# A nanobody interface on a DUF7716 domain-containing protein

## The site and its chemistry

The target was a DUF7716 domain-containing protein from Actinomycetes, and the binder was a nanobody (VHH). The site poses a mixed problem. Acidic residues (Asp41, Glu43, Asp112, Asp114, Asp115) invite positive charge, but Arg111 sits among them. Nearby, Leu77, Ile78 and Tyr80 offer a less polar surface, bordered by Asp62, Arg63 and Glu64. No experiments were done: every structure and every binding effect described here is a computational prediction.

Residues are numbered sequentially along each chain, not by an antibody scheme.

Target sequence: MLNTGQAGNTTLADIVTLALGLDTGSDEVRDGFPCIYSRLDPETLEGTLECMLERYPVVVDDREVYPEPVVEGGHGLIYYGQQFIDVIDAARSQLDGESVEPFIQALNHYRDNDDFMDF

Starting nanobody sequence: QVQLQESGGGLVQAGGSLRLSCAASGSRFRIRKMGWYRQAPGKEREFVAAIFRKGKTDYADSVKGRFTISRDNAKNTVYLQMNSLKPEDTAVYYCAVYLLPGSDVPYWGQGTQVTVSS

A model of the two together, with the target as the first chain:
Amino acid sequence: MLNTGQAGNTTLADIVTLALGLDTGSDEVRDGFPCIYSRLDPETLEGTLECMLERYPVVVDDREVYPEPVVEGGHGLIYYGQQFIDVIDAARSQLDGESVEPFIQALNHYRDNDDFMDF
Amino acid sequence: QVQLQESGGGLVQAGGSLRLSCAASGSRFRIRKMGWYRQAPGKEREFVAAIFRKGKTDYADSVKGRFTISRDNAKNTVYLQMNSLKPEDTAVYYCAVYLLPGSDVPYWGQGTQVTVSS
């Protein structure tokens, strides 16, 4: 079960590991995965990034409005849940292992290029 | 929150050049993607060009080779150098900025008119 608004720290590596335990090719997982937020805005994502999982923003007057815990904590959006799952799924189809680092590379590639990484 | 200041539009003869600028302010987070769209009277807004924070660019086929997009990350400013302008380039040009490249809801500028006379 995915946690939102978790009181303790959740790292990006932990979220990747959680996603690898799911059927990332299914619409149910893709459509149900929460967005990833953080108080930090690094140039390059690392597995140690402290994150918060929360529901999708709602669109009000052509603007995204973040969930109240995200706003109150000063968090910004790091990844939409569907895109996160799509990146994991695309990378997963090319890899034989469950090491987190190649998936972090794929996530950075997507943020920088708006396309999936080839391994 | 994010505020956009566009400039550089105007009237130019076919074959001429213009340079558009759009400066973004008020963002607490890095702007990952910036771009330009245009809308001619009676037509839908169409993609022109986009640039990612680390320099990847995309262009519509109709402008490729004639337009160049660039950005200055220190100034949060995106530029569109438009060369070899044609009358069909006449439109209102809109700056669009995205905090993440996958967002469908950019911050839009107010638009700047570009008119290319024959």
């Amino acid at each position: 079960m995915l946690n939102t608004g978790q009181a303790g720290n959740t790292t990006l590596a932990d979220i990747v590991t959680l996603a690898l335990g799911l059927d990332t090719g299914s619409d149910e997982v893709r459509d149900g995965f929460p967005c990833i937020y953080s108080r930090l805005d690094p140039e390059t994502l690392e597995g140690t990034l402290e994150c918060m999982l929360e529901r999708y923003p709602v669109v009000v007057d052509d603007r995204e409005v973040y969930p109240e815990p995200v706003v109150e904590g000063g968090h910004g959006l790091i990844y939409y849940g569907q895109q996160f799952i799509d990146v994991i799924d695309a990378a997963r189809s090319q890899l034989d292992g469950e090491s987190v680092e190649p998936f972090i590379q794929a996530l950075n590639h997507y943020r920088d290029n708006d396309d999936f990484m080839d391994f | 929150q994010v505020q956009l200041q566009e400039s550089g539009g105007g009237l130019v003869q076919a074959g001429g050049s213009l340079r558009l600028s759009c400066a973004a302010s008020g963002s607490r987070f890095r702007i990952r993607k910036m771009g330009w769209y245009r809308q001619a009277p009676g037509k839908e807004r169409e993609f022109v060009a986009a640039i990612f924070r680390k320099g990847k660019t995309d262009y519509a086929d109709s402008v490729k080779g004639r337009f160049t997009i660039s950005r200055d990350n220190a100034k949060n400013t995106v530029y569109l150098q438009m060369n070899s302008l044609k009358p069909e380039d006449t439109a209102v040009y809109y700056c669009a900025v995205y905090l993440l490249p996958g967002s469908d809801v950019p911050y839009w500028g107010q638009g700047t008119q570009v008119t290319v006379s024959s």

## Lys56 and the end of CDR3

The first variant was K56T/V105D. In CDR2, Lys56 formed a salt bridge with target Asp115, and its side chain hydrogen-bonded to the backbone of target Asn113. In CDR3, Val105 packed against target Asp62. The pair was predicted to bind worse and was not kept. Thr56 only grazed Asn113, and Asp105 held no steady contact. Losing a positive charge near Asp115 and adding an acid near Asp62 may both have hurt, but the two effects cannot be separated.

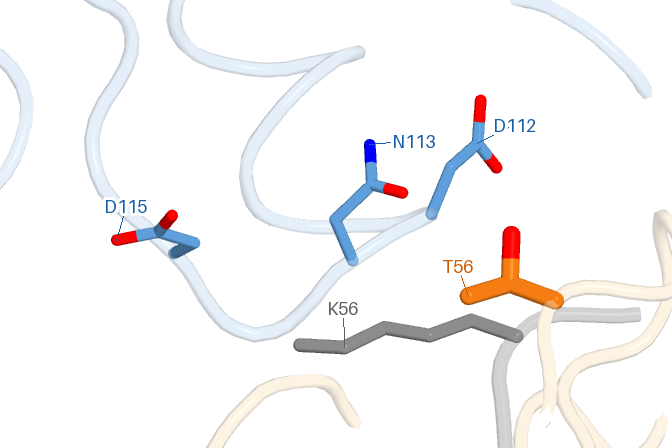
Close-up of K56T with target Asp112, Asn113 and Asp115; the old side chain is gray, the new one orange and the target residues blue. Only one of the repeated predictions is pictured each time, with dashes for its possible hydrogen bonds; the text follows the consensus of the predictions, so the two can differ.

Y107W changed a CDR3 tyrosine that packed on target Arg63. The substitution was predicted to be beneficial and was carried forward. Trp107 kept the Arg63 contact, while the backbones of binder Val105 and Pro106 gained hydrogen bonds to the same arginine. The larger aromatic surface probably suited Arg63, although Lys33 lost its salt bridge with target Asp114.

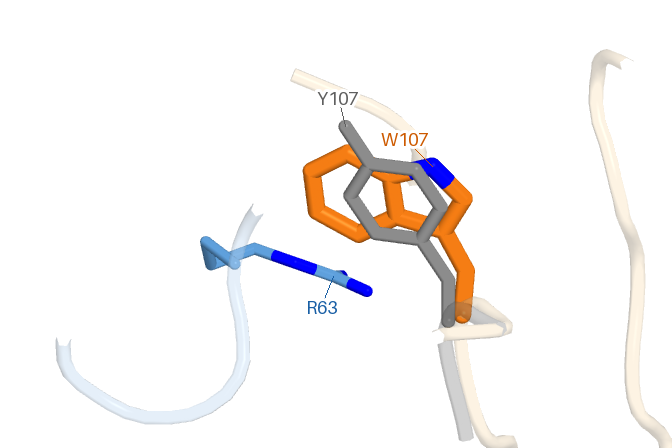
Close-up of Y107W beside target Arg63.

## CDR2 beside Asp112 to Asp115

F52S/G102L came next. Phe52, in CDR2, packed on target Asp112, Asn113 and Asp114; Gly102, in CDR3, lightly touched target Tyr80 and Gln83. This variant was expected to reduce affinity greatly, and the best design so far was unchanged. The binder could not be placed reliably, so there are no trustworthy new contacts to explain the result or to divide the blame.

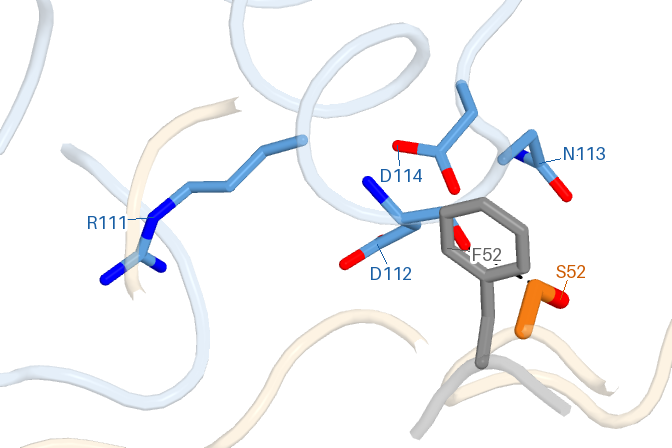
Close-up of F52S with target Arg111, Asp112, Asn113 and Asp114.

F52V/D104P returned to Phe52 and its packing on the same three residues, and also replaced CDR3 Asp104, which had no steady target contact. The calculation favored the pair, and both substitutions were carried forward. Val52 still packed on Asp112 and Asn113, while Pro104 packed on target Glu64 and Tyr80. Removing an acid close to Glu64 may have helped. Binder Arg32 and Lys33 also gained salt bridges, with Asp41 and Asp114 respectively, so the credit stays shared.

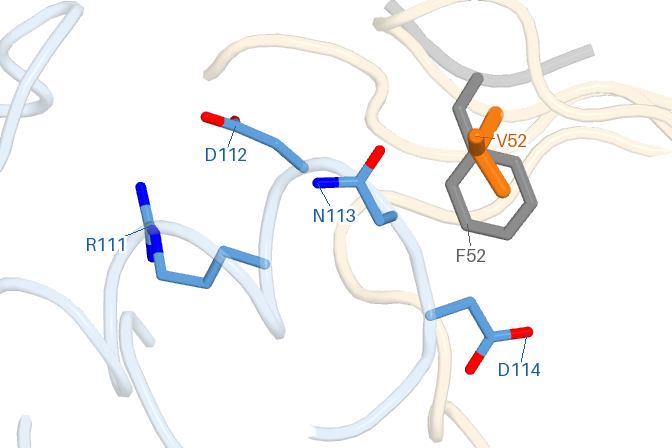
Close-up of F52V with target Arg111, Asp112, Asn113 and Asp114.

K56Y tested Lys56 alone, again removing its salt bridge with target Asp115. It was predicted to be strongly deleterious and was rejected. Tyr56 made only slight contact with Asn113, and Pro106 lost its backbone hydrogen bond to Arg63. The likely reason is that tyrosine lacks the positive charge that answered Asp115.

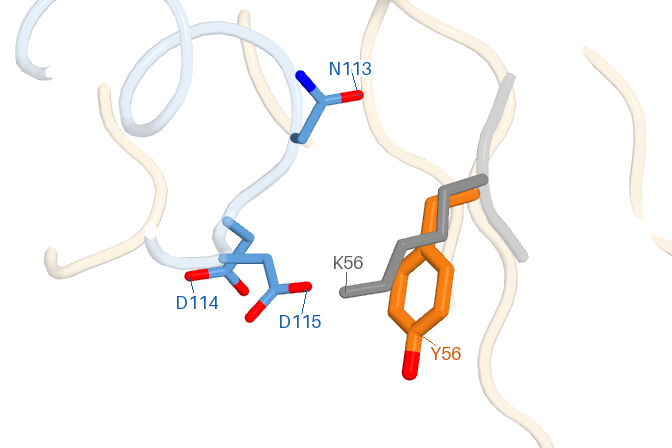
Close-up of K56Y with target Asn113, Asp114 and Asp115.

K54H/G102N altered CDR2 Lys54, which packed on target Asp112 and shared a backbone-to-backbone hydrogen bond with it, and Gly102, which lightly touched Tyr80 and Gln83. The variant was predicted to bind much worse, so neither change was kept. His54 still packed on Asp112 but lost the backbone bond. Asn102 packed on Gln83 and hydrogen-bonded to target Tyr110. These contacts do not show which substitution did the harm.

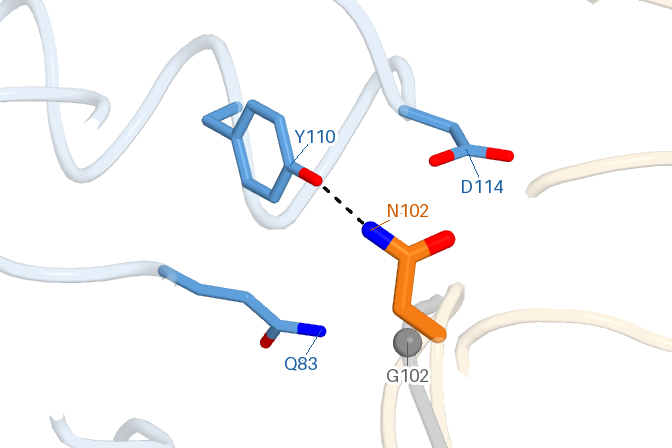
Close-up of G102N with target Gln83, Tyr110 and Asp114.

## CDR3 and CDR1 around Arg111

P101N replaced a CDR3 proline that packed on target Arg111 and Asp114. The prediction was neutral, and Pro101 was retained. The Asn101 side chain hydrogen-bonded to the backbones of Tyr110 and Arg111 and still packed on Asp114. These polar contacts may have offset the lost packing on Arg111.

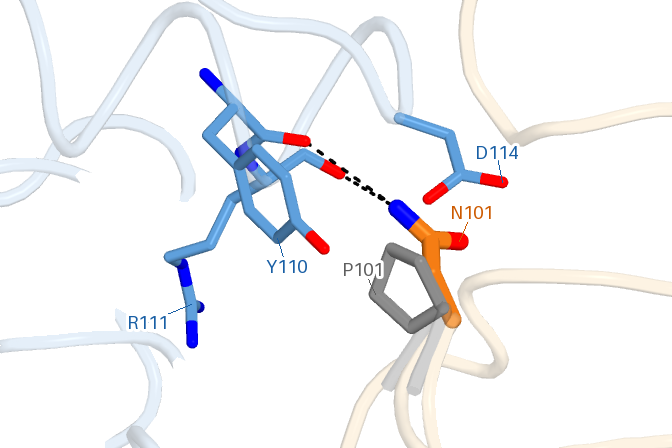
Close-up of P101N with target Tyr110, Arg111 and Asp114.

R32K/K33L changed two CDR1 residues. Arg32 formed salt bridges with target Asp41 and Asp112 and packed on Arg111 despite their like charges; Lys33 formed a salt bridge with Asp114. The calculation strongly disfavored the variant, which was dropped. Lys32 kept neither salt bridge and remained close to Arg111, while Leu33 had no steady target contact. Leucine cannot supply the charge that paired with Asp114, but the share due to each change is unknown.

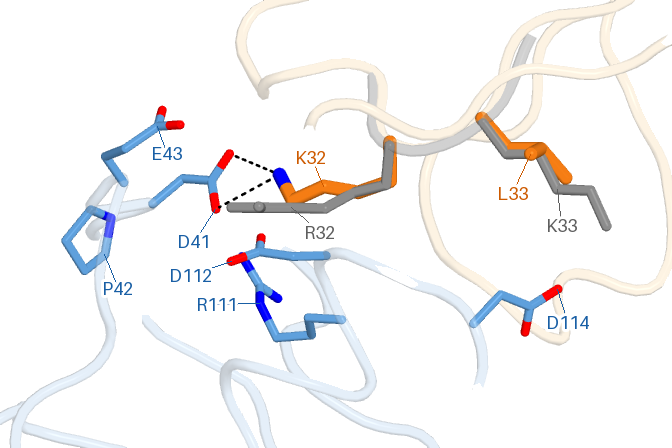
Close-up of R32K/K33L with target Asp41, Pro42, Glu43, Arg111, Asp112 and Asp114.

G102Y/P104G replaced Gly102, with its light contacts to Tyr80 and Gln83, and Pro104, which packed on Glu64 and Tyr80. The pair was expected to hurt binding and was not adopted. Tyr102 packed on target Tyr79, Tyr80, Gln83, Tyr110 and Arg111, and its side chain hydrogen-bonded to the backbone of Ile78. Gly104, however, scarcely met Tyr80, plausibly because it has no side chain to pack. Val52 and Leu100 also lost contacts, so extra contact at position 102 did not ensure a gain.

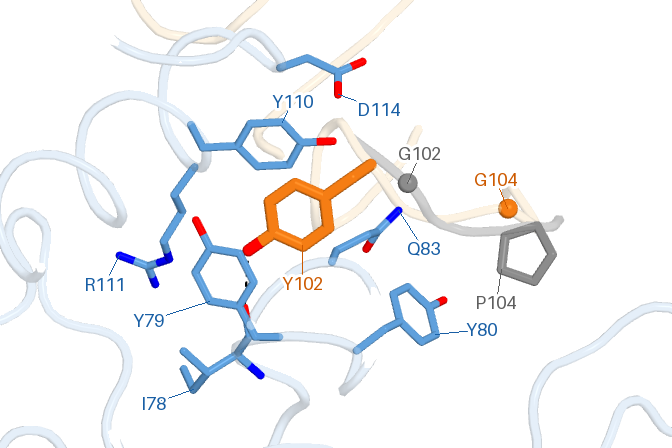
Close-up of G102Y/P104G with target Ile78, Tyr79, Tyr80, Gln83, Tyr110, Arg111 and Asp114.

P101G/P104L removed two CDR3 prolines: Pro101, packed on Arg111 and Asp114, and Pro104, packed on Glu64 and Tyr80. Predicted affinity fell sharply, leaving the best design so far in place. No dependable binding arrangement emerged, so the contacts offer no explanation.

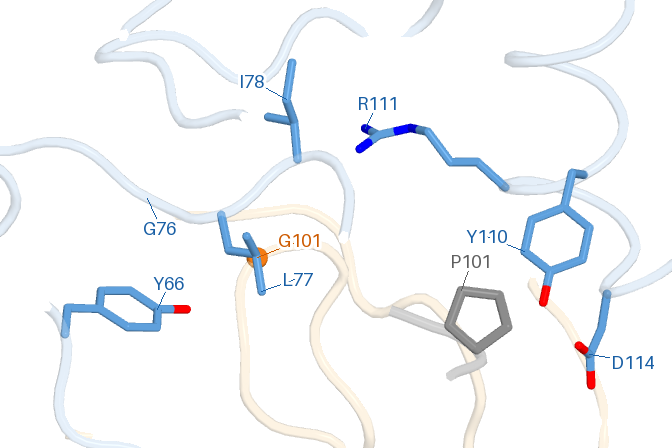
Close-up of P101G, with the variant laid onto the earlier design's pose, near target Tyr66, Gly76, Leu77, Ile78, Tyr110, Arg111 and Asp114.

## From Arg63 to the Leu40 loop

L99M/P106N changed CDR3 Leu99, which had no steady target contact, and Pro106, whose backbone hydrogen-bonded to Arg63. This variant was predicted to bind worse and was set aside. Met99 also lacked a steady contact. The Asn106 side chain hydrogen-bonded to Glu64 and Tyr80, but the Arg63 bond disappeared, as did Ser103's hydrogen bond to Tyr80. The new polar contacts evidently did not compensate in the calculation, though the cause remains uncertain.

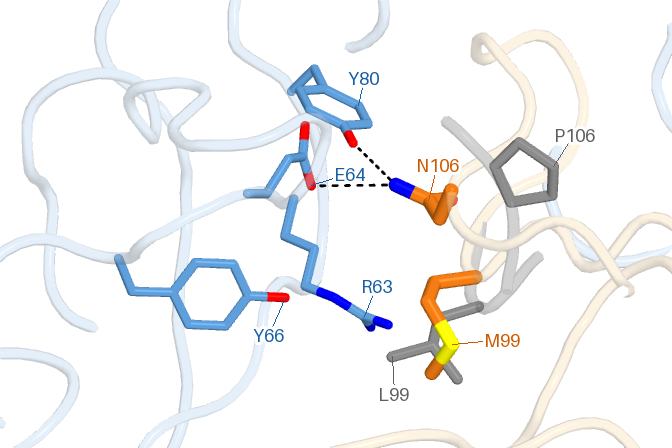
Close-up of L99M/P106N with target Arg63, Glu64, Tyr66 and Tyr80.

F29R/R53Q replaced CDR1 Phe29, which packed on target Leu40, Asp41, Gly76 and Ile78, and CDR2 Arg53, which formed a salt bridge with Glu43. The calculation disfavored the pair, and neither change was kept. The Arg29 side chain hydrogen-bonded to the backbones of Leu40 and Gly76 but no longer packed on Leu40 or Ile78. Gln53 merely brushed Glu43 and Asp112. Neutral glutamine cannot replace arginine's salt bridge, which may explain part of the loss.

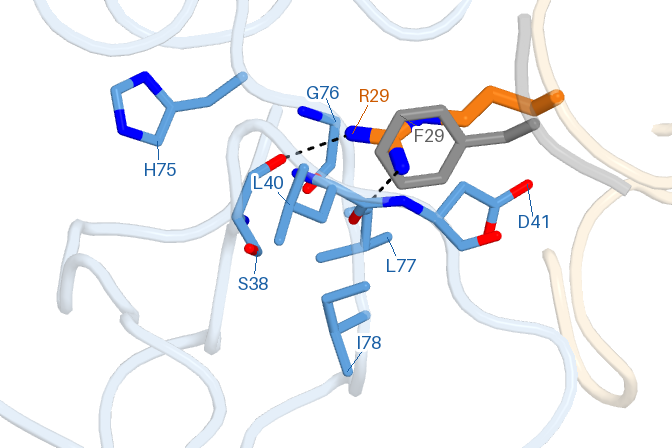
Close-up of F29R with target Ser38, Leu40, Asp41, His75, Gly76, Leu77 and Ile78.

V52I/W107F altered Val52, packed on Asp112 and Asn113, and Trp107, packed on Arg63. It was predicted to be deleterious, so valine and tryptophan stayed. Ile52 kept only its Asn113 packing, and Phe107 had no steady target contact. The smaller aromatic ring may have served Arg63 less well, but the contribution of Ile52 was not isolated.

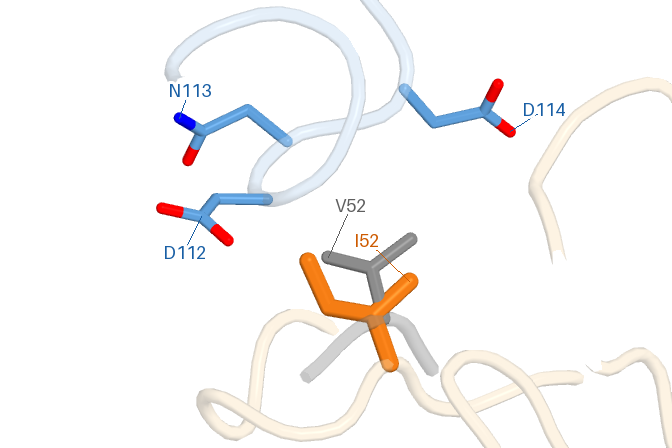
Close-up of V52I with target Asp112, Asn113 and Asp114.

## Tyr80, Asp41 and nearby contacts

S103L replaced a CDR3 serine that packed on Tyr80 and hydrogen-bonded to it. This single change was expected to reduce affinity greatly and was rejected. Leu103 still packed on Tyr80, but its nonpolar side chain could not keep the hydrogen bond, a likely part of the penalty. Pro104 also lost Glu64, and Val105 lost Asp62 and Arg63.

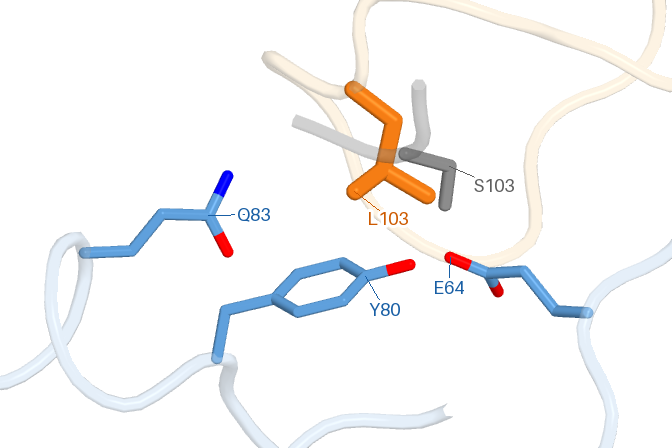
Close-up of S103L with target Glu64, Tyr80 and Gln83.

F29T tested Phe29 on its own, replacing its packing on Leu40, Asp41, Gly76 and Ile78. The variant was predicted to bind worse, and phenylalanine was retained. Thr29 made only faint contact with Asp41. Arg30 and Arg32 lost salt bridges with Asp41, while Arg28 gained one. Threonine's smaller, more polar side chain probably could not replace the aromatic packing.

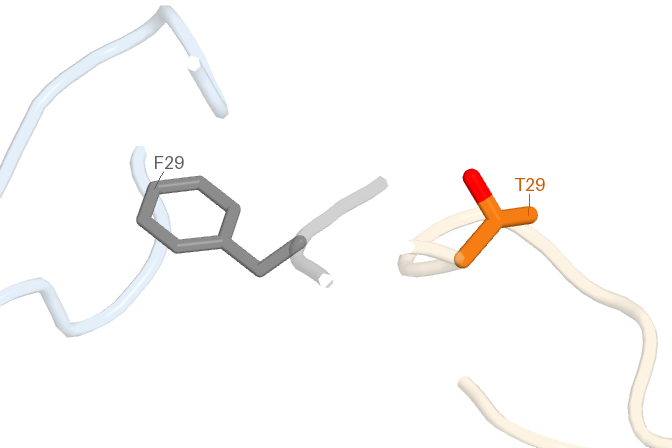
Close-up of F29T, with the old binder laid onto the new pose and no target residue close enough to be drawn.

R32H/P104Y changed Arg32, with its salt bridges to Asp41 and Asp112, and Pro104, with its packing on Glu64 and Tyr80. A large loss of affinity was predicted, and the variant was discarded. The modelled binder had no trustworthy position, so its contacts cannot explain the loss or assign it to either substitution.

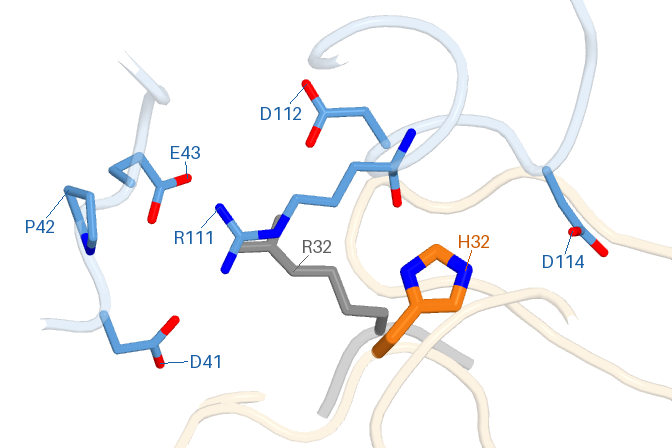
Close-up of R32H with target Asp41, Pro42, Glu43, Arg111, Asp112 and Asp114.

## Around Asp114, Asp112 and Asp62

G102Y/W107Y combined a change to Gly102, which lightly touched Tyr80 and Gln83, with one to Trp107, which packed on Arg63. The pair was predicted to be strongly deleterious and was not kept. Tyr102 packed on Tyr110 and Asp114 and hydrogen-bonded to Asp114, while Tyr107 still packed on Arg63. Elsewhere, Phe29 lost Leu40, Val52 lost Asn113 and Pro101 lost Arg111. Those losses may have outweighed the new contacts.

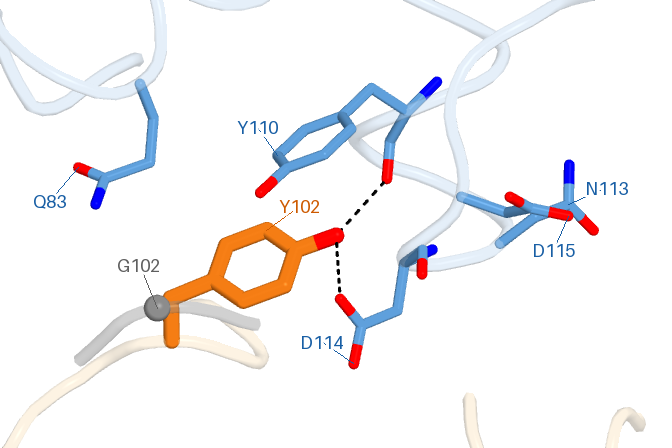
Close-up of G102Y with target Gln83, Tyr110, Asn113, Asp114 and Asp115.

K54S/V105L changed Lys54, which packed on Asp112 and shared a backbone-to-backbone hydrogen bond with it, and Val105, which packed on Asp62 and Arg63. The variant was predicted to bind better, and both substitutions were carried forward. Ser54 kept the Asp112 contacts, and its side chain added hydrogen bonds to the Asp112 backbone and to Asn113. Leu105 extended its packing to Val59, as its larger nonpolar side chain might allow. The two contributions were not separated.

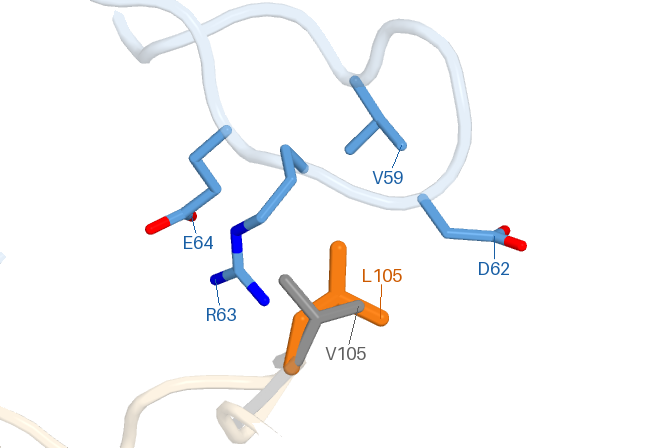
Close-up of V105L with target Val59, Asp62, Arg63 and Glu64.

The overall best design therefore carried F52V/K54S/D104P/V105L/Y107W. It was predicted to bind far better than the starting nanobody.

Final nanobody sequence: QVQLQESGGGLVQAGGSLRLSCAASGSRFRIRKMGWYRQAPGKEREFVAAIVRSGKTDYADSVKGRFTISRDNAKNTVYLQMNSLKPEDTAVYYCAVYLLPGSPLPWWGQGTQVTVSS

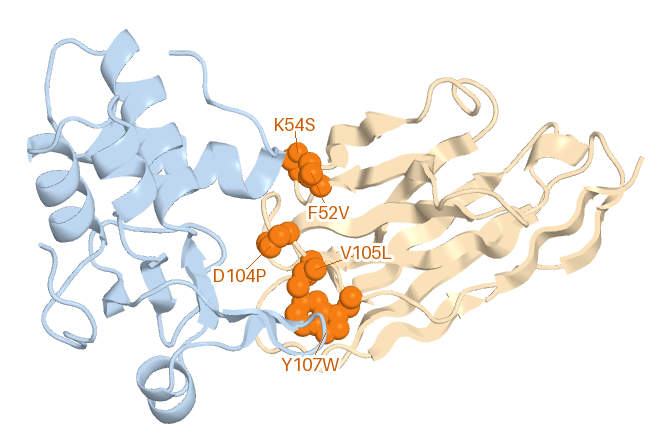
The whole final complex, with the target pale blue, the binder pale orange and the side chains that differ from the start shown as orange spheres.

## What this target wants from a binder

The predictions favor positive charge placed where it meets particular acids. Lys56, facing Asp115, has the clearest support, since tyrosine alone was strongly disfavored there. Arg32, Lys33 and Arg53 fit the same pattern, but were tested only in pairs. Charge was not needed everywhere: serine at position 54 was favored alongside V105L.

Phe29 should stay aromatic, given the predicted loss with threonine alone. Valine is the best-supported choice at position 52, though only from paired changes. In CDR3, Ser103 suits Tyr80, and Trp107 suits Arg63. Position 105 appears to want a nonpolar side chain, not an acid, and Pro104 is worth keeping; both lessons rest on combined edits. Pro101 is more tolerant, since asparagine was neutral there.

The main things to avoid are losing the charge at Lys56, putting leucine at position 103 and enlarging Gly102. Every variant that changed Gly102 was disfavored, even when it gained contacts, although each carried a second substitution. For this target, the predictions favor well-matched contacts over simply having more of them.